Our target is a bacterial nitroreductase family protein, possibly a single domain of it, and its sequence is: MNEVIKTIKKRRMTGKFKNSQLTDEQIIEIINAGQHAPSVQKQQAWNFTVIQDRELLNELSKESKLIGQKSDAEVIRKLNSKEDYHVFYNAPTVIIVSADKEAMMPEAECIAATQNMLLAAESMNIGACWISALEGLFNSHKGDEYRKKLNLGDNQIPQLAISLGHIESRPEKAYPRRNGKYKFIR
The binder is a nanobody of 120 residues, and the starting design reads: QVKLQQSGGGLVQPGGSLRLSCAASESIGISDFIGWYRQAPGNQRELVATINPFGILIYADSVKGRFTISRDNAKNTVYLQMNNLEPGDTAVYYCNLLRILLRGRILEYWGQGTQVTVSS

Predicted structure:
Amino acid sequence: MNEVIKTIKKRRMTGKFKNSQLTDEQIIEIINAGQHAPSVQKQQAWNFTVIQDRELLNELSKESKLIGQKSDAEVIRKLNSKEDYHVFYNAPTVIIVSADKEAMMPEAECIAATQNMLLAAESMNIGACWISALEGLFNSHKGDEYRKKLNLGDNQIPQLAISLGHIESRPEKAYPRRNGKYKFIR
Amino acid sequence: QVKLQQSGGGLVQPGGSLRLSCAASESIGISDFIGWYRQAPGNQRELVATINPFGILIYADSVKGRFTISRDNAKNTVYLQMNNLEPGDTAVYYCNLLRILLRGRILEYWGQGTQVTVSS
Repeated sequence: MNEVIKTIKKRRMTGKFKNSQLTDEQIIEIINAGQHAPSVQKQQAWNFTVIQDRELLNELSKESKLIGQKSDAEVIRKLNSKEDYHVFYNAPTVIIVSADKEAMMPEAECIAATQNMLLAAESMNIGACWISALEGLFNSHKGDEYRKKLNLGDNQIPQLAISLGHIESRPEKAYPRRNGKYKFIR
Repeated sequence: QVKLQQSGGGLVQPGGSLRLSCAASESIGISDFIGWYRQAPGNQRELVATINPFGILIYADSVKGRFTISRDNAKNTVYLQMNNLEPGDTAVYYCNLLRILLRGRILEYWGQGTQVTVSS
């Protein structure tokens, strides 16, 4: 089994990160992997905003949790009310992946880039976690305020985020994958 | 579509213990919470306990200290250990998987239900 397939199979989300910071070299290598994702008509519509400001990350988490506390779903309300829950899992680095406003397939391109970044981080023994918790904040009445704080301008639309850092812990075993979700037509 | 197969339940005296299990037919993802709700006759279905893959636990106040939720990720199975059962715990217990999707969408999947009766 080649190294790419091994990395794909072993990759797991990290839910607890060490406080120590990644180097710029590590972060740029991960971003560069995302930039090699396939792109519709070569638009390369992705944008990467790296946040290492602890106070800003804590503010984003707090504001996202306030939105989640108003959810129609009880589990989501209770989760976002837990004092020890941080939407980025206290990662020292978060990258917001945004699409150009005029992107043909903004979600697909940003997802493809993010998946490359997850695999690159795994191959470097760097912890990573896919983060979708900011969607509520950016779609709220505070959305424009935070787009300005993050220097996204009018032309960069947040799609998702990735937490990055050195691994403190993650689940001991990978979750089982589905069997039999394919067929051949011959 | 996720299928949730429940087992356990039954009749028990006050102060007794029961253990419920719920096996999911598919892998449980990072954004998933799996656990139990309960519904007594004439009442709304209420959250009892739920857990996600990182071990974040959510309990109803009425069961804290008496009930313990745990999971076996290799078997896609969660367990609810119910101790010091009270008559007020009598209900149908439903396994629930809540899956949080992109753009704030949610999906919920429910088990078939199992009766827990606490009576003298």

Both chains are numbered sequentially from their first residue. Nitroreductases of this family typically use a flavin cofactor to reduce their substrates. Everything here is computed, the structures as well as the binding effects; no experimental measurement stands behind any of it.

The site on the target has three parts. The first is a helical patch where V75, I76 and L79 offer greasy surface, with E74 and K78 among them and K82 and Y85 close by. The second is a mixed pocket formed by M13, T14, G15, Y89, C129, W130 and P171. The third is a polar and charged rim, with E107 and E135 on one side and Y175, P176 and R178 on another. In the starting design, CDR1 spans the R178 rim, M13 and the helix. CDR2 puts F54 into the pocket and I56 and I58 against the helix, and framework residue L47 also covers the helix. CDR3 reaches I76 through I100, and E107 and E135 through R103.

Each variant below is compared with the parent, meaning the best design at that point. A variant that scores better becomes the next parent; otherwise the parent stays as it is.

The first variant combines three swaps, S27L and F33Y in CDR1 and L102H in CDR3. Together they are predicted to impair binding. In the parent, the S27 side chain hydrogen-bonds to the backbone of target P176. L27 lies against Y175 and P176 but cannot make that bond, which may be part of the cost. Y33 keeps the contacts of F33 with V75 and L79, and H102 gains a hydrogen bond to E107, so neither shows an obvious fault. The parent is unchanged.

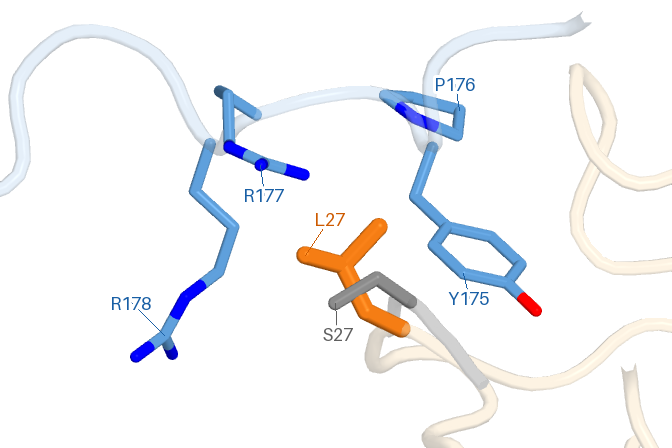
S27L near target residues Y175, P176, R177 and R178, with the old side chain in gray, the new one in orange and the target in blue. The close-ups each come from a single predicted structure, whose polar contacts are dashed; the text counts only contacts that most of the models share.

Next come P53G in CDR2 with L98R and G104S in CDR3. This variant is far inferior by the score. In the parent, P53 rests on Y175, L98 lies at the edge of A73 and V75, and G104 grazes E135. The model gives no reliable placement for the new residues, so their contacts cannot be read. A plausible inference is that the charge of R98 sits poorly beside apolar A73 and V75, but the three swaps are not separated. The parent stays.

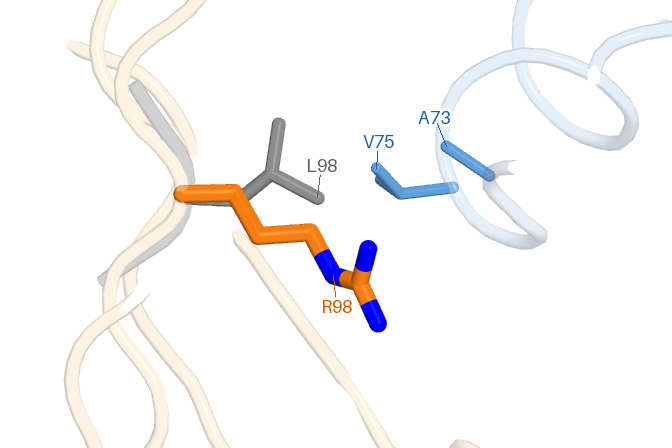
L98R near target residues A73 and V75.

I58Y and Y59V in CDR2 are then joined by L102E in CDR3, and the set is predicted to weaken binding by a large margin. I58 covers K78 and L79 in the parent, Y59 has no steady contact with the target, and L102 makes light contact with E107, I111, S132 and E135. Again the new side chains are not placed with confidence. Bringing E102 near two target glutamates probably adds repulsion, though how much of the loss this explains is unknown. The parent stands.

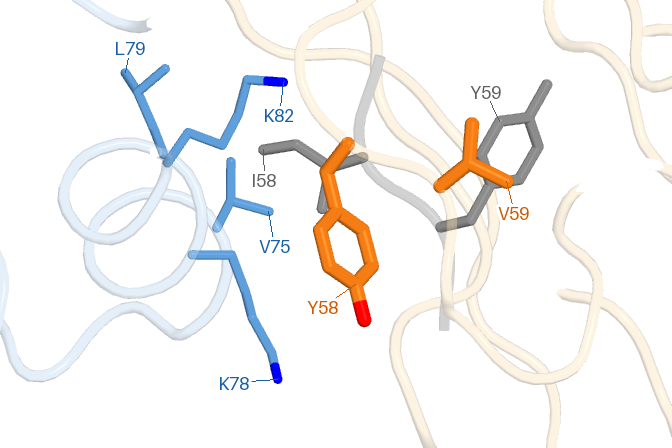
I58Y and Y59V near target residues V75, K78, L79 and K82.

I106L is a single swap in CDR3, and it scores about level with the parent. I106 makes only slight contact with A73 and I76, and L106 does the same. The two side chains are similar in size and equally apolar, which fits the flat result. R103 also gains contact with E107, without visible benefit. The swap is not carried forward.

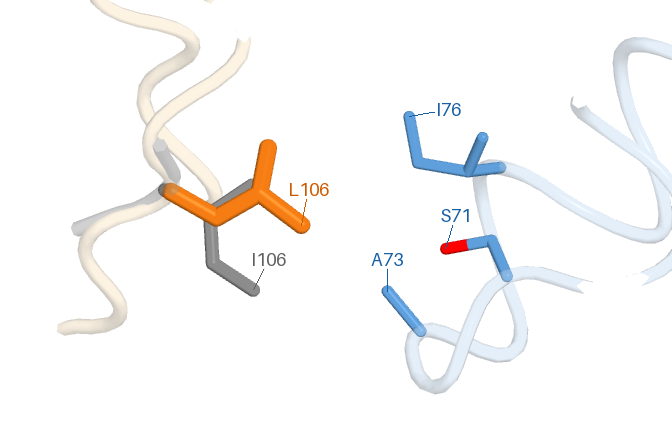
I106L near target residues S71, A73 and I76.

I30F changes one CDR1 residue at the pocket, and it is predicted to improve binding. I30 touches only M13, whereas F30 reaches M13, C129 and W130. The larger, aromatic side chain likely suits this apolar and aromatic surface better. Elsewhere, L102 now meets W130, and R103 forms a salt bridge with E135. This variant becomes the parent, so F30 is present in everything that follows.

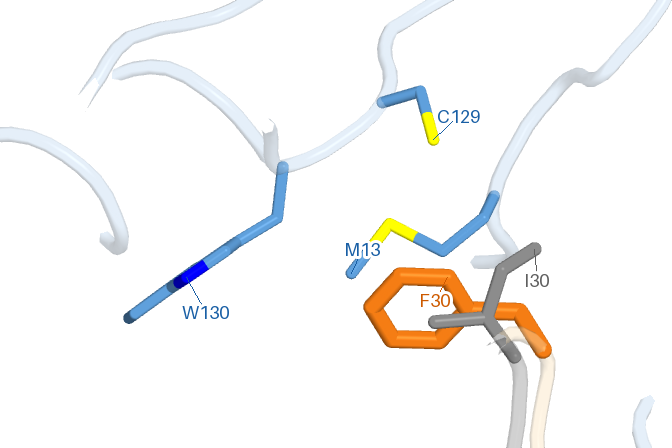
I30F near target residues M13, C129 and W130.

E26R, alone in CDR1, is inferior by the score. E26 holds a salt bridge with target R178; R26 still touches R178 but brings a second positive charge to it. Repulsion in place of attraction is the likely reason, and F30 also loses its contact with W130. The parent keeps E26.

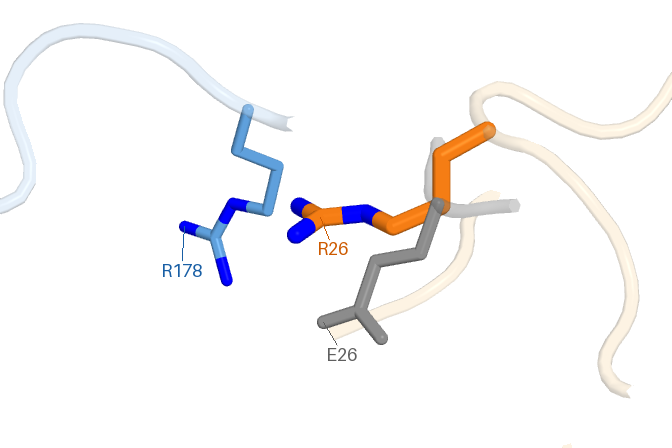
E26R near target residue R178.

With R103S in CDR3, binding is predicted to weaken. R103 contacts E135 in three ways: a salt bridge, a hydrogen bond from its backbone, and side-chain packing. S103 merely grazes E135. The short serine probably leaves too little contact here, with nothing nearby taking its place. S27 also loses Y175, and F30 loses C129. R103 remains in the parent.

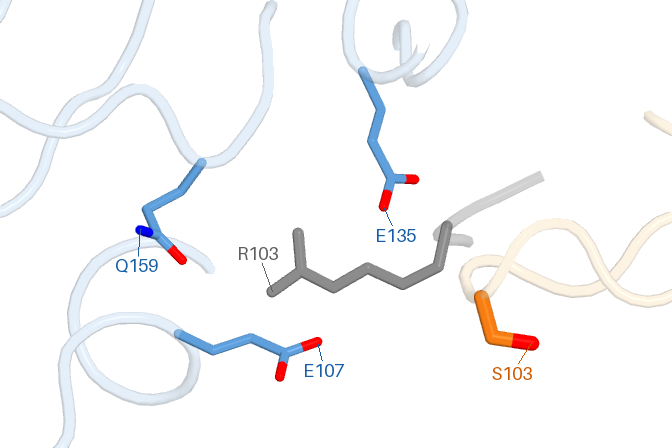
R103S near target residues E107, E135 and Q159.

Three CDR1 swaps follow together, E26M, S27Y and F33L, and the result is far worse by the score. M26 has only slight contact with R178 and no charge to pair with it. Y27 keeps Y175 but loses the hydrogen bond to the backbone of P176. L33 still covers V75 and L79. Losing both polar links probably hurts, but F30 also gives up C129 and L102 gives up W130, so no single swap can be blamed. The parent is retained.

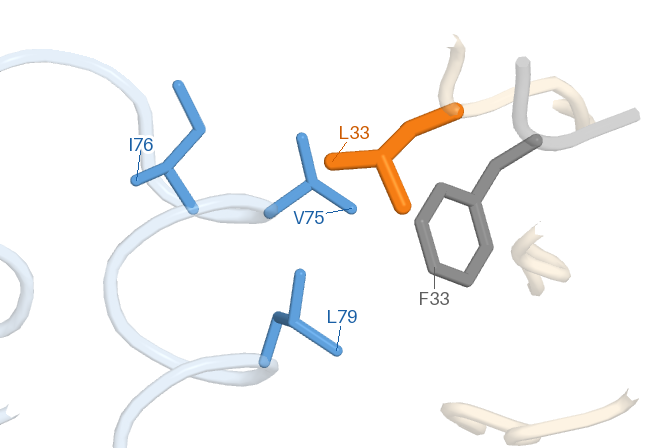
F33L near target residues V75, I76 and L79.

E26L, S27M and L102F make up the next variant, which is predicted to impair binding. L26 has no steady contact with the target, so the salt bridge to R178 is gone. M27 lies on Y175 and P176 without the hydrogen bond. F102 holds I111 and W130 and adds E107. The extra contact from F102 does not offset the rest, and the lost charge pairing is a reasonable suspect. None of the three is kept.

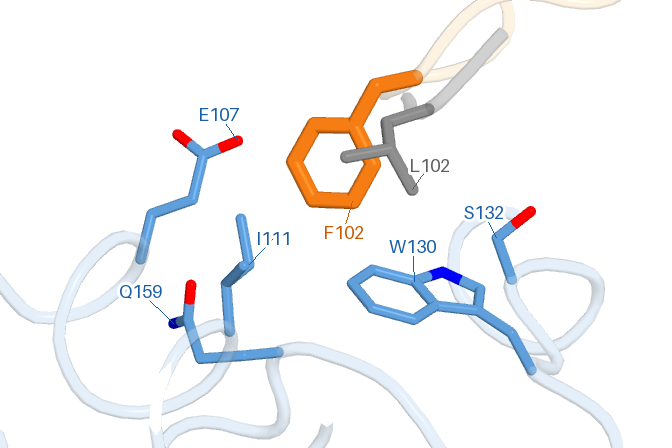
L102F near target residues E107, I111, W130, S132 and Q159.

S27Y and I28S in CDR1 are paired with F54I in CDR2, and the parent remains superior by the score. Y27 gains a good deal: contact with Y175, P176, R177 and R178, and hydrogen bonds to the backbones of R177 and R178. S28 grazes Y175 just as I28 does. I54, however, touches only Y89 and P171, where F54 touches M13, T14, G15, Y89 and C129. The smaller, non-aromatic side chain probably fills the pocket less well. I56 also loses K82. All three swaps are dropped.

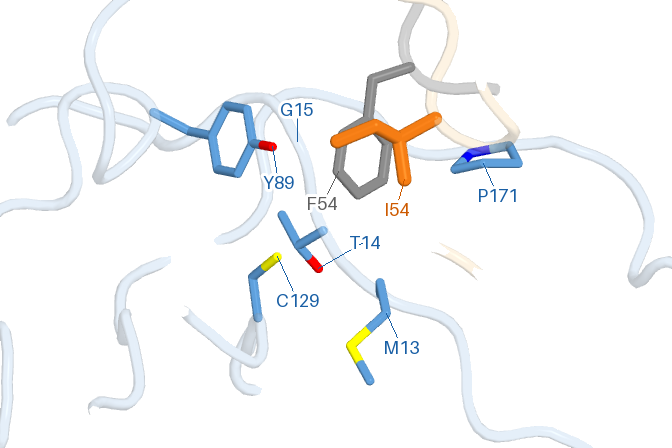
F54I near target residues M13, T14, G15, Y89, C129 and P171.

E26W and F30Y in CDR1 come with T50W in CDR2, and the variant is predicted to bind far more weakly than the parent. W26 still lies on R178, but without the salt bridge. Y30 keeps M13 and picks up Y175, while losing C129 and W130. W50 adds E74 to the V75 contact, and F33 gains I76. Against these gains, L102 loses W130 and R103 loses its salt bridge with E135. The neutral W26 cannot replace the charge of E26, which may account for part of the drop. The parent is unchanged.

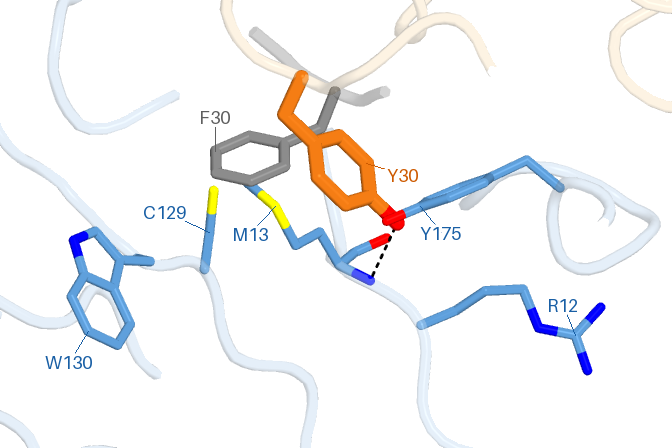
F30Y near target residues R12, M13, C129, W130 and Y175.

F54I returns, this time with L101P and L102G in CDR3, and the set is predicted to weaken binding. I54 keeps M13, G15 and Y89 but loses T14 and C129. P101 loses the slight contact L101 has with S132. G102 has no side chain to cover I111 and W130 as L102 does, and only brushes E135. Lost apolar surface is the probable cause, shared in unknown proportion between the swaps. The parent keeps all three original residues.

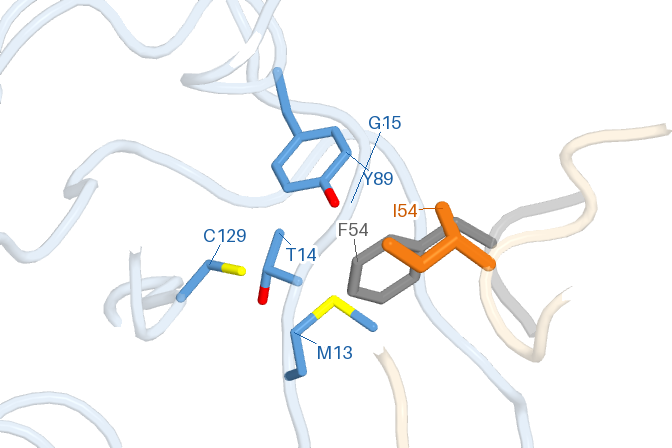
F54I near target residues M13, T14, G15, Y89 and C129.

F33L in CDR1 is combined with R103K and I106L in CDR3, and this variant is far inferior by the score. L33 holds V75 and L79. K103 keeps the backbone hydrogen bond and the packing against E135, but not the salt bridge. L106 loses I76 and only skims A73. F30 drops C129 and I56 drops K82, while I58 gains K82. These changes seem modest for so large a loss, and the contacts do not fully explain it. The parent stays.

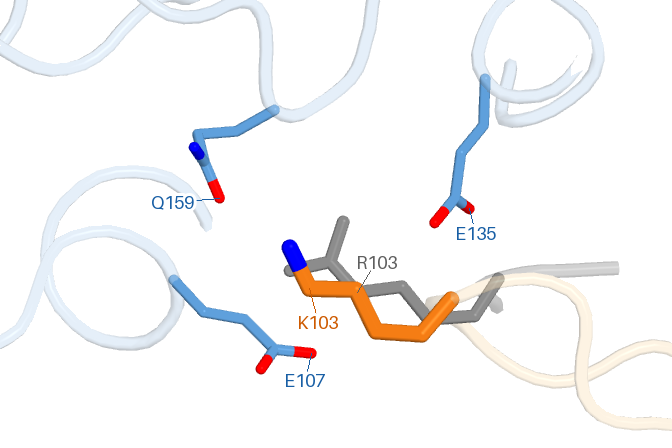
R103K near target residues E107, E135 and Q159.

R103N, tried alone, leaves the predicted binding about the same. N103 has only light contact with E107 and E135, and the salt bridge is gone. The backbone of G104 now hydrogen-bonds to E135, which may make up for the loss. The salt bridge at this position therefore looks dispensable by itself. With no gain, the parent keeps R103.

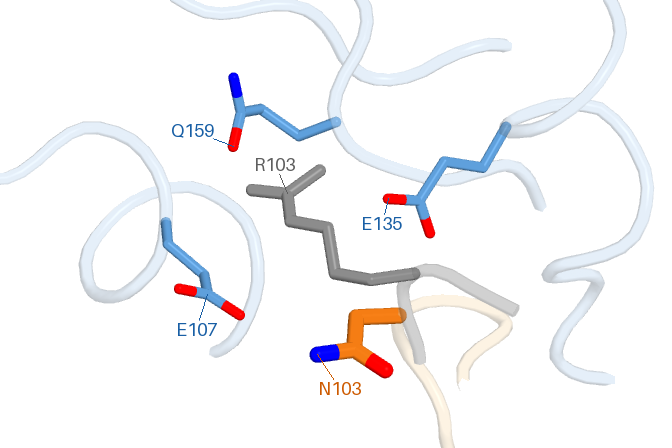
R103N near target residues E107, E135 and Q159.

I100L, another lone CDR3 swap, is also about equal to the parent. Both side chains cover I76, and both are apolar and alike in size, so little change is expected. I100 stays.

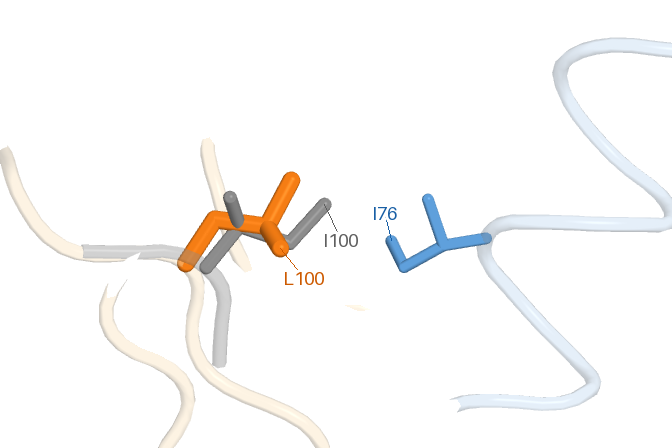
I100L near target residue I76.

I58V in CDR2 joins L102V and R103K in CDR3, and the prediction is a large loss of binding. In the parent, I58 covers K78 and L79, L102 covers I111 and W130, and R103 engages E135. No dependable placement is available for the new residues. Valine is smaller than either residue it replaces, so thinner apolar cover is possible, but the contacts cannot confirm it. The parent is kept.

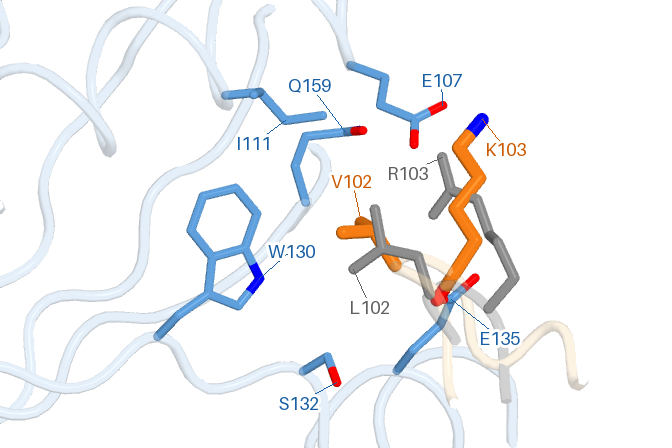
R103K and L102V near target residues E107, I111, W130, S132, E135 and Q159.

S31N in CDR1 is combined with R103H and I106L in CDR3, and this variant is predicted to improve binding. Neither S31 nor N31 has a steady contact with the target. L106 covers I76 as I106 does. H103 gives up the salt bridge but hydrogen-bonds through its side chain to both E107 and E135, and it keeps the backbone bond and the packing against E135. That second acidic partner is the likeliest source of the gain, although the swaps are not separated, and L102 loses W130. All three swaps join F30 in the new parent.

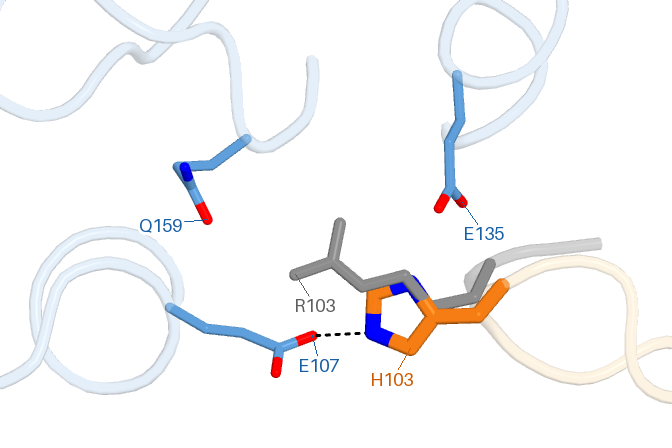
R103H near target residues E107, E135 and Q159.

F30K then tests the pocket position by itself, and it is far worse by the score. F30 covers M13 and W130 in this parent. K30 loses M13, touches C129 and W130, and hydrogen-bonds to the backbone of W130. Placing a charged side chain on this largely apolar surface probably costs more than the new bond returns. The parent stands.

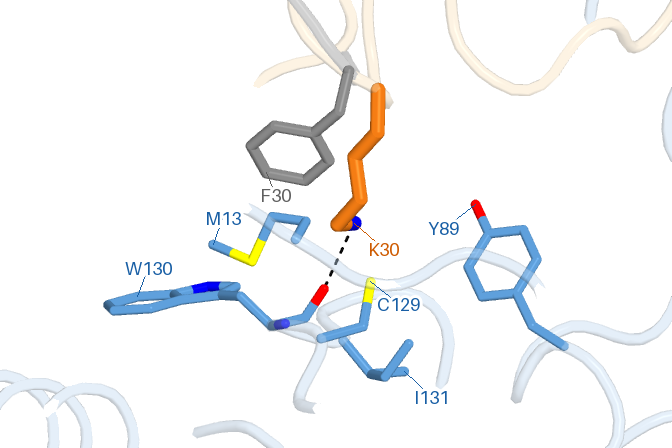
F30K near target residues M13, Y89, C129, W130 and I131.

The best design overall is therefore the variant that carries I30F, S31N, R103H and I106L, and it is predicted to bind far better than the start: QVKLQQSGGGLVQPGGSLRLSCAASESIGFNDFIGWYRQAPGNQRELVATINPFGILIYADSVKGRFTISRDNAKNTVYLQMNNLEPGDTAVYYCNLLRILLHGRLLEYWGQGTQVTVSS

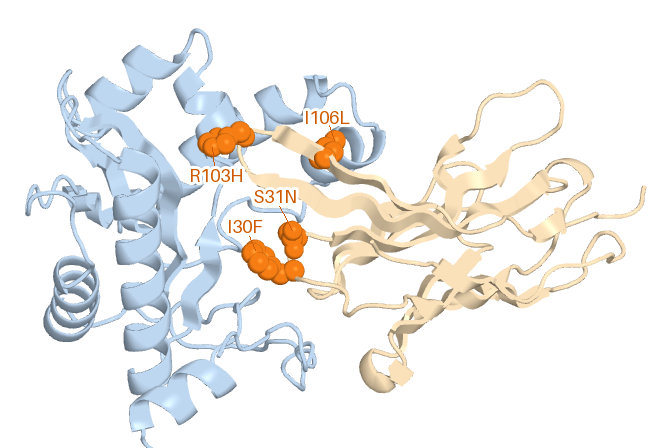
The whole complex, with the target in pale blue, the binder in pale orange and the side chains that differ from the start as orange spheres.

What the predictions favor on this target is a broad apolar core with a few well-placed polar links at its edges. At position 30, a large aromatic, uncharged side chain suits M13, C129 and W130: phenylalanine beats isoleucine, and lysine does badly. Tyrosine there appears only in a losing combination. At position 54, phenylalanine fills the neighboring pocket, and both variants with isoleucine score worse, though always alongside other swaps.

At position 26, a negative charge should face R178. Arginine is worse on its own, and the neutral replacements all fall in losing combinations. At position 27, the small serine with its bond to the P176 backbone is the safe choice, since leucine, methionine and tyrosine never appear in a better variant.

At position 103, the side chain should reach E135, and ideally E107 too. Histidine is in the best design, asparagine is about neutral against arginine, and serine is worse. Lysine occurs only in heavily losing sets, so positive charge alone is no guarantee.

Against the helix, L47, T50, F33, I56, I58, L98, I100 and L106 supply the cover, most of it apolar. Leucine and isoleucine look interchangeable at 100, and nearly so at 106. Changes at 33, 58, 98 and 102 appear only in losing combinations, so caution there is sensible but unproven. L47 and I56 are never varied. The main things to avoid are a positive charge facing R178, a charge in the pocket around M13 and W130, and trading apolar cover for smaller side chains without a clear return.